Client: The target is a TerB family tellurite resistance protein from Bacteroides: MEIRNLSQEEEQKLCRLRDMIVLALSGDGILSAEEELCIKTVMTMKSIKLDYVELVLSDPFAIKDSYPTTHKEKLEYLADIVQLMMSDNKCPIKEIKYCEAISDKLGLSRDDLSTCVEAWSFDYPKAADDYVANGGIIVR

My starting binder is this nanobody: QVQLVESGGGLVRTGGSLRLSCAASGSSDSIFLAKWYRQAPGLQREWIATITWSGRTNYASSVEGRFTGSRENEETVYLYLNNLEPEDTAVYYCEVRLYRSSGRYWGQGTQVTVSS

In silico complex, binder last:
Amino acid sequence: MEIRNLSQEEEQKLCRLRDMIVLALSGDGILSAEEELCIKTVMTMKSIKLDYVELVLSDPFAIKDSYPTTHKEKLEYLADIVQLMMSDNKCPIKEIKYCEAISDKLGLSRDDLSTCVEAWSFDYPKAADDYVANGGIIVR
Amino acid sequence: QVQLVESGGGLVRTGGSLRLSCAASGSSDSIFLAKWYRQAPGLQREWIATITWSGRTNYASSVEGRFTGSRENEETVYLYLNNLEPEDTAVYYCEVRLYRSSGRYWGQGTQVTVSS
Repeated sequence: MEIRNLSQEEEQKLCRLRDMIVLALSGDGILSAEEELCIKTVMTMKSIKLDYVELVLSDPFAIKDSYPTTHKEKLEYLADIVQLMMSDNKCPIKEIKYCEAISDKLGLSRDDLSTCVEAWSFDYPKAADDYVANGGIIVR
Repeated sequence: QVQLVESGGGLVRTGGSLRLSCAASGSSDSIFLAKWYRQAPGLQREWIATITWSGRTNYASSVEGRFTGSRENEETVYLYLNNLEPEDTAVYYCEVRLYRSSGRYWGQGTQVTVSS
């Protein structure tokens, strides 16, 4: 396939979509209505083509890591991923582990991850409780 | 340093509308994420809205459909309060997180009073 013929901008879109879809399916393999809406919203905001969904689903491992380089964009990336994790008001350990891995790839700290979770804690209070119950640390 | 100022509160009759604003100044940094809270005397602070860096919004069920958050620019967000009821009477606070400056920044609050 022609993934390697994509611009850096398009590679980053694929990488983001891969991370979101894989996260959303990492729990019980079922995409909730809240997770689906979150993904669609990000796709609209980032002008991510619907065709990319098929690419991700066919082989997520074929999609290269292509992360933003500025701190602003990294924080936005992580915050979107964390919102997706918390969007159905749950925060299972498998999704936390995936978010931790994404944070590491972005070069962000566990403090950055915890800050993102705390930022959504009033929006998704049960998910924040789950995060803490699974060993996460936030200041509420 | 960074200063956060809420404004736009006041006295309004039931069914009326107000626009609250929240502006960050004193820094070249930008609002990453903004939240609106309110607190009536003697009650706990209640989260009511979140506005993201891209202008997306979340709302507490108590205000959904009546309140609208929006983002003016990288330094200013609004909360439009429509169809106000006496139970909406509270001090309204904005909390922001900036991209580069760590921590949370709060304003002084702006009073909203809804009369019959």

Where do they meet?

Consultant: On a mostly helical surface, where the target's nonpolar M45, L75, A79, A119, W120 and F122 lie among its acidic E76, D80, E118 and D123. All three binder CDR loops take part, along with some framework residues. Numbering is sequential along each chain, with no antibody scheme. Every structure and binding change here is computed rather than measured.

Client: With R97->F, does the binder become less sticky toward the target?

Consultant: No, it is predicted to become far stickier. In CDR3, R97 lies against target E118 and A119 and forms a salt bridge with E118. Phenylalanine gives up that bridge, keeps both neighbors and adds target T115. Binder Y99 also gains contacts with target H71 and L75. The patch seems to value a flat, nonpolar ring over a charge pair. This variant becomes the current lead.

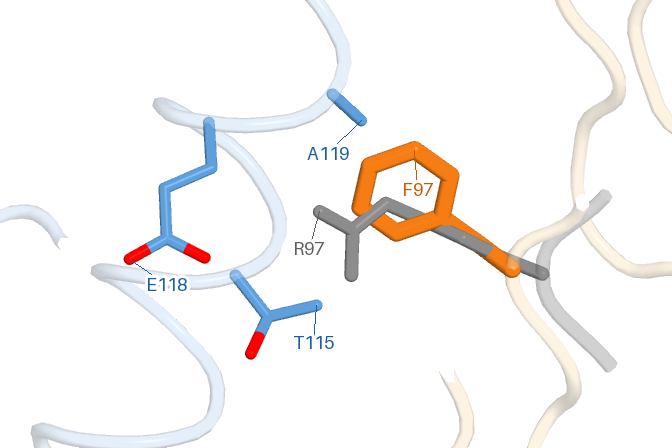
R97->F beside target T115, E118 and A119, with the old side chain gray, the new one orange and target residues blue. Throughout, dashed lines are the polar contacts of just the one model drawn; the text counts only contacts that most of the models share.

Client: Would ordering R104->L give me a better binder than I have now?

Consultant: No, expect a much worse one. In the current lead, this CDR3 arginine makes a salt bridge with target E118 and a hydrogen bond to the backbone of target V139. Leucine's side chain can make neither and only grazes E118, which probably explains the drop.

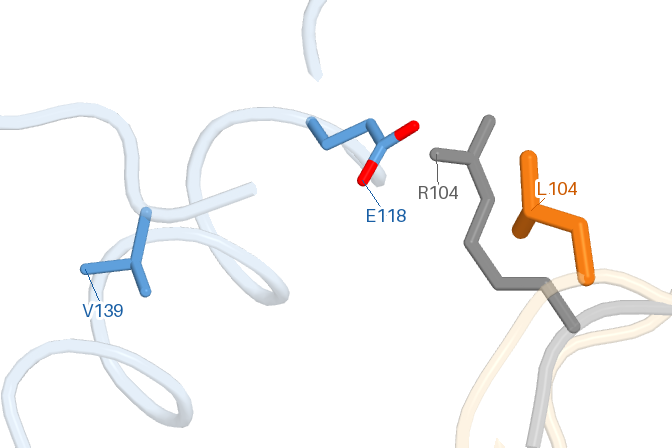
R104->L with target E118 and V139.

Client: Does S54->R/R56->Y/S101->W outperform the current lead at binding?

Consultant: No, it is predicted to underperform badly. In CDR2, R56 touches target M45, pairs with D80 and hydrogen-bonds to Q83. The binder's new R54 takes over all three contacts, while its Y56 and CDR3's W101 find no steady partner. Relocating the arginine may be a poor substitute, but this step cannot separate the three swaps.

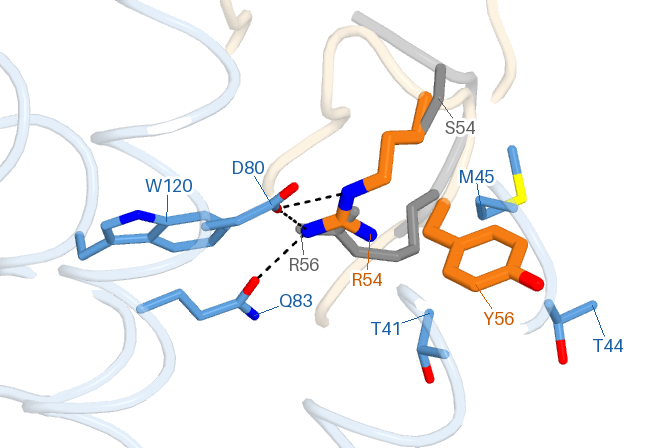
S54->R/R56->Y near target M45, D80 and Q83.

Client: Does T52->S/W53->R/F97->L leave affinity intact?

Consultant: No, predicted affinity drops sharply. In the current lead's CDR2, T52 rests on target W120, and W53 spreads over target E76, A79 and D80. The variant cannot be placed reliably, so its contacts are unknown. Arginine might look suited to those acids, but the binder loses rings at both 53 and 97, plausibly costing much of its packing.

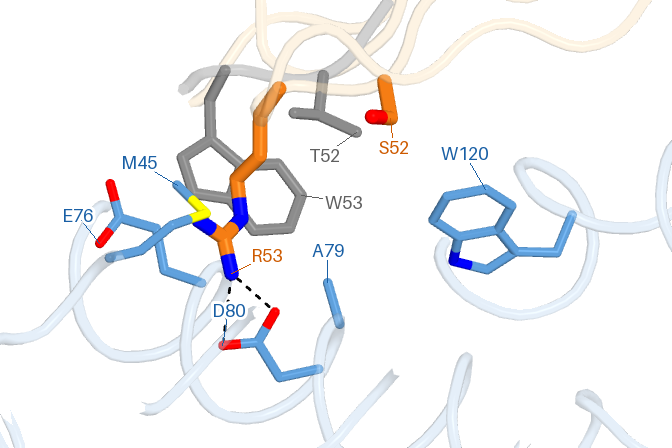
T52->S/W53->R near target E76, A79, D80 and W120.

Client: Is the binder less sticky with F32->D/T52->Q/F97->L?

Consultant: Yes, far less in the prediction. F32 in CDR1 sits against target L75, E76 and A79. Aspartate would bring a negative charge to a partly nonpolar patch that already holds an acid. That is one suspect, though two other packing residues change too and no trustworthy arrangement emerges.

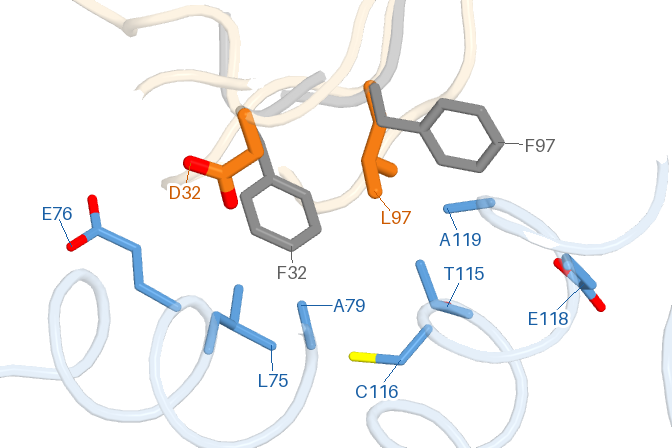
F32->D/F97->L laid onto the earlier design's pose, near target L75, E76, A79, T115, E118 and A119.

Client: Would W53->D alone be a better binder to order?

Consultant: No, it is predicted to be much worse. The binder trades a broad ring for a small acid beside target E76 and D80. Lost packing and charge repulsion are both reasonable inferences, although the modelled complex is too uncertain to show either.

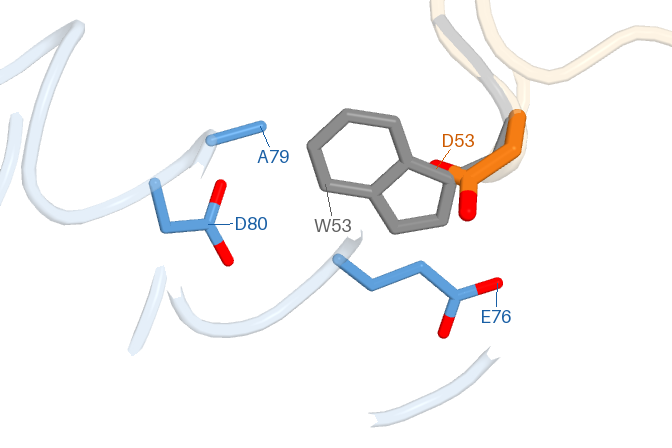
W53->D overlaid on the earlier pose, with target E76, A79 and D80.

Client: Does F32->L outperform the current lead?

Consultant: No, its computed binding falls far short. Leucine keeps this CDR1 position nonpolar, yet the binder no longer settles convincingly on the target. Apparently hydrophobicity alone is not enough beside target L75, E76 and A79, and shape may matter too.

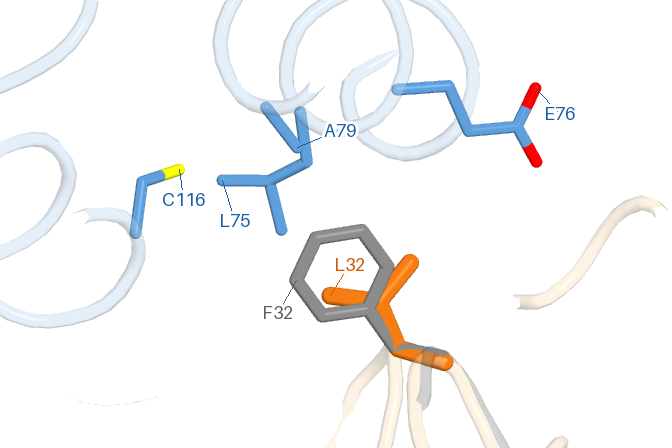
F32->L overlaid on the earlier pose, with target L75, E76, A79 and C116.

Client: Is affinity preserved with S102->R?

Consultant: No, it is predicted to fall steeply. S102 in CDR3 has no stable partner, and arginine only brushes target D111 and T115. Elsewhere, binder N58 loses a hydrogen bond to target Y124. These small changes don't explain so large a loss.

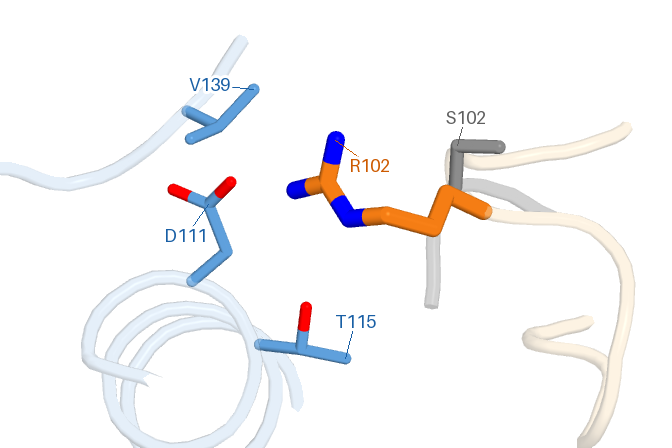
S102->R with target D111, T115 and V139.

Client: Does F97->W make the binder less sticky?

Consultant: No, it is modelled as about equally sticky. Tryptophan covers the same target residues, T115, E118 and A119. Binder K35 gains packing against A119, while hydrogen bonds to target H71 and V139 disappear. The patch appears to accept either ring without rewarding extra bulk, and the current lead keeps F97.

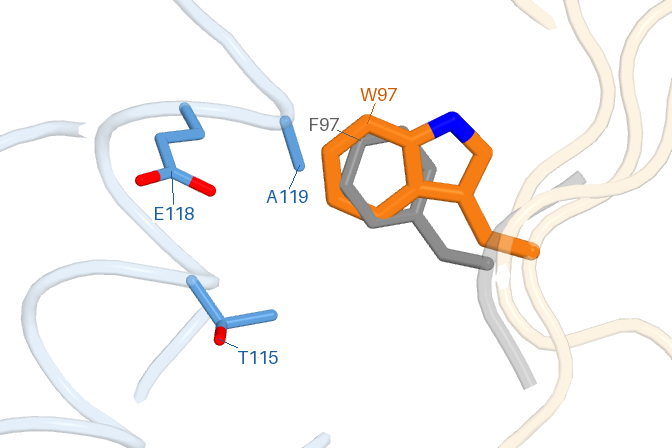
F97->W against target T115, E118 and A119.

Client: Would ordering F32->G/N58->D/Y99->F get me a better binder?

Consultant: No, the prediction is for a far worse one. Glycine removes the side chain that meets target L75. In CDR2, N58 hydrogen-bonds to target D123 and Y124, so aspartate would set acid beside acid. CDR3's Y99 also loses its hydroxyl. Any of these could hurt, and there is no dependable structure to consult.

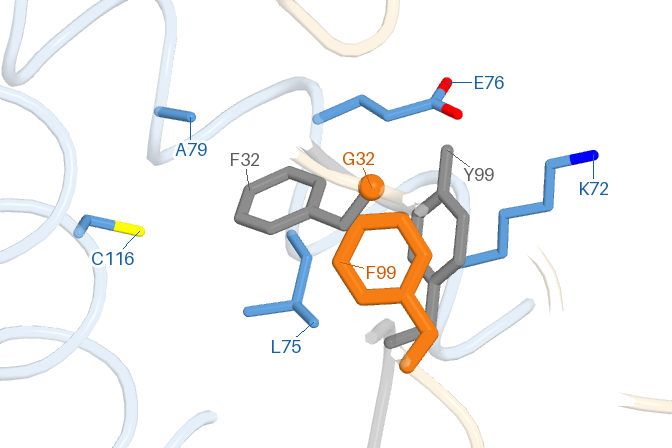
F32->G/Y99->F overlaid on the earlier pose, near target K72, L75, E76 and A79.

Client: Does Y99->F by itself beat the current lead?

Consultant: No, it trails far behind in predicted binding. Binder Y99 lies along target K72, L75 and E76 and hydrogen-bonds to E76. Phenylalanine lacks only the hydroxyl, yet the binder's placement becomes uncertain. That suggests the hydroxyl's bond to E76 is an important anchor.

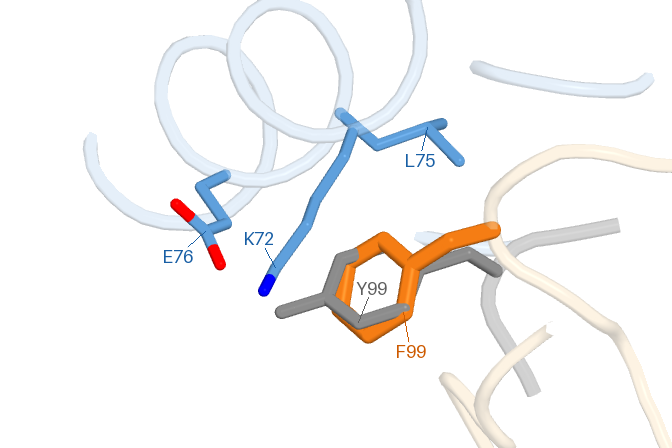
Y99->F with target K72, L75 and E76.

Client: Does S101->Y leave affinity intact?

Consultant: Yes, expected affinity is about the same. This CDR3 serine only skims target D112 and T115, and tyrosine makes no lasting contact, so there seems little to gain or lose. The current lead keeps S101.

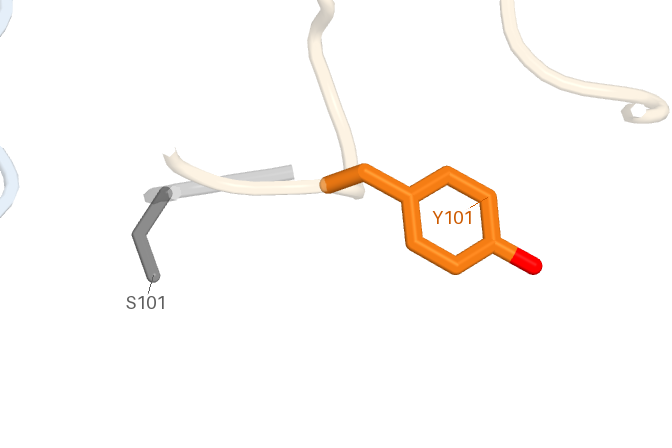
S101->Y with the old binder laid onto the new pose and no target residue close enough to draw.

Client: With F32->I/S54->L/R56->K, does the binder lose stickiness?

Consultant: Yes, it is predicted to lose a great deal. Isoleucine puts a branched side chain where the ring meets target L75. Lysine keeps binder R56's charge but lacks its wide hydrogen-bonding tip, which may help it reach both target D80 and Q83. With three swaps and no reliable docking, the cause stays open.

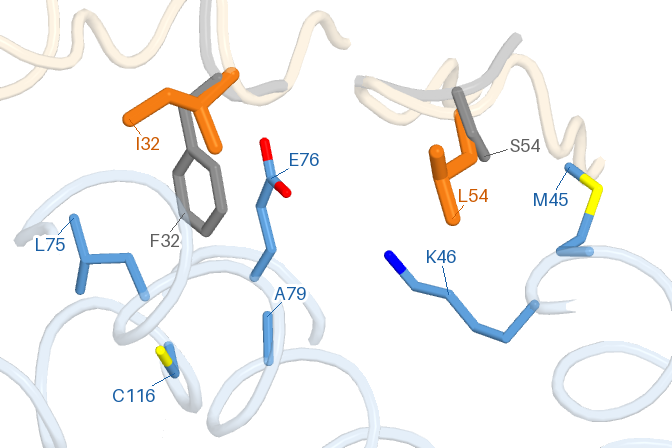
F32->I/S54->L overlaid on the earlier pose, near target M45, L75, E76 and A79.

Client: Would W53->K/S54->V/F97->E be an improvement to order?

Consultant: No, expect far weaker binding. The binder again loses its rings at 53 and 97, and the new glutamate would face target E118, inviting repulsion. Lysine could complement target E76 and D80, but any such benefit fails to rescue the combination. This is inference, since the variant has no well-defined position on the target.

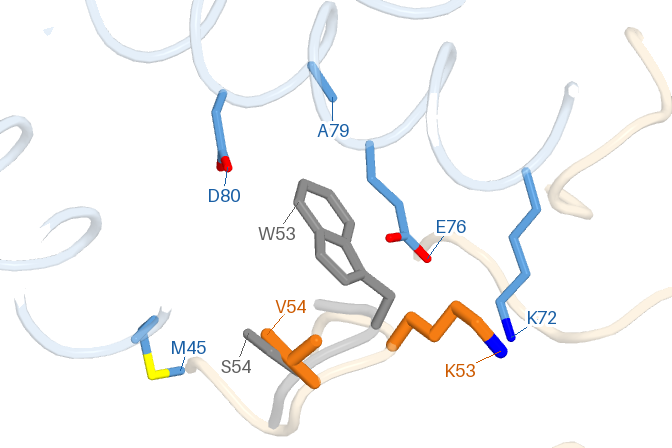
W53->K/S54->V overlaid on the earlier pose, near target M45, E76, A79 and D80.

Client: Does F32->M/L33->I/S54->D outperform the current lead?

Consultant: Yes, it is predicted to bind better, and all three swaps carry forward. In CDR1, M32 keeps only target L75 of the ring's three partners, and I33 keeps target W120 while releasing A119. In CDR2, D54 rests against target M45, which serine hardly reaches. Binder T50 gains packing on W120, though hydrogen bonds to target H71, Q83 and Y124 go.

Flexible, unbranched methionine may fit where leucine does not, or the accompanying swaps may compensate for it. The contacts don't clearly explain the gain, and no single swap can take the credit.

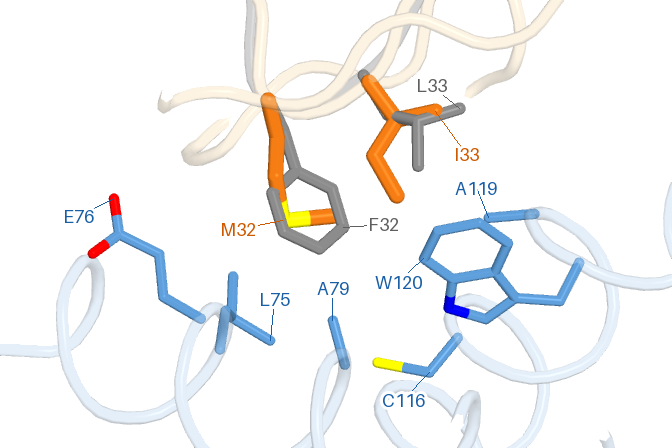
F32->M/L33->I near target L75, E76, A79, A119 and W120.

Client: Does R104->Y leave that design's affinity intact?

Consultant: No, computed affinity drops a long way. Arginine's hydrogen bond to the target V139 backbone gives way to tyrosine packing on target E118 and A119, with a hydrogen bond to the A119 backbone. Meanwhile, binder F97 loses its packing on those same two residues. The tyrosine may be displacing a more valuable neighbor, and like leucine earlier, it removes a positive charge near an acid.

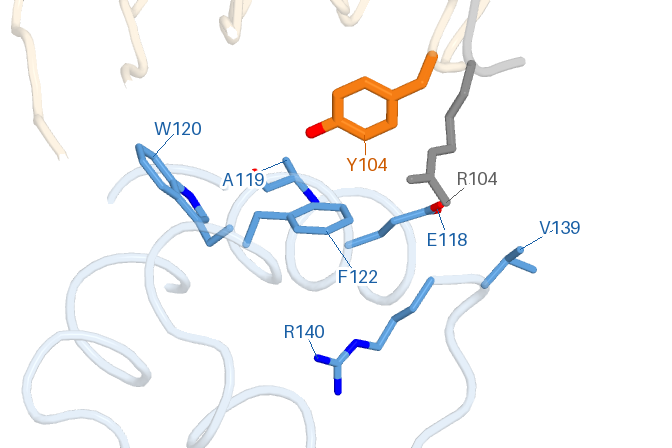
R104->Y with target E118, A119 and V139.

Client: Is the binder less sticky with N58->Y/Y99->S/R104->Y?

Consultant: Yes, far less, going by the prediction. In the current lead, these three residues hydrogen-bond to target D123, E76 and V139 respectively, and serine also removes the ring lying against target K72. The new contacts cannot be read with confidence. R104->Y is already unfavorable alone, so the other swaps' share is unknown.

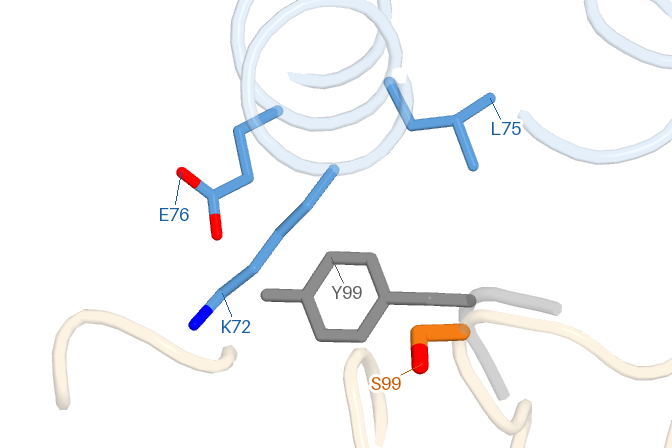
Y99->S overlaid on the earlier pose, with target K72, L75 and E76.

Client: Which design comes out best overall?

Consultant: The one carrying F32->M/L33->I/S54->D/R97->F. It has a confidently modelled interface and is predicted to bind far better than the start. Its sequence is: QVQLVESGGGLVRTGGSLRLSCAASGSSDSIMIAKWYRQAPGLQREWIATITWDGRTNYASSVEGRFTGSRENEETVYLYLNNLEPEDTAVYYCEVFLYRSSGRYWGQGTQVTVSS

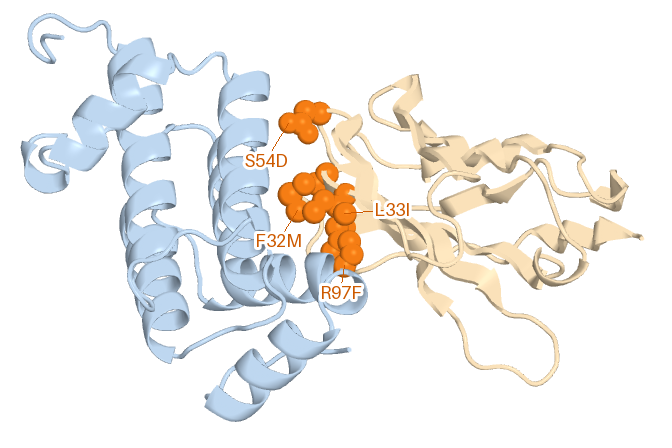
The whole final complex, with the target pale blue, the binder pale orange and side chains that differ from the start as orange spheres.

Client: So what does this target want from a binder?

Consultant: The predictions favor aromatic packing supported by specific polar contacts. Single swaps point to phenylalanine or tryptophan at binder position 97, over target T115, E118 and A119, and to tryptophan at 53, over target E76, A79 and D80. They also favor tyrosine at 99, with its hydroxyl available to target E76, and arginine at 104, reaching the target V139 backbone.

At binder position 32, they favor phenylalanine against target L75, or methionine when accompanied by I33 and D54. Binder K35, T50 and N58 bond to target D123, binder R56 pairs with target D80, and framework Y37 and W47 cover target F122. Those contacts look worth keeping, though no step isolates them.

The predictions argue against aspartate at binder position 53, leucine at 32, leucine or tyrosine at 104, and arginine at 102. Acidic as this surface is, positive charge is no general remedy: the largest predicted gain comes from trading a salt bridge for a ring.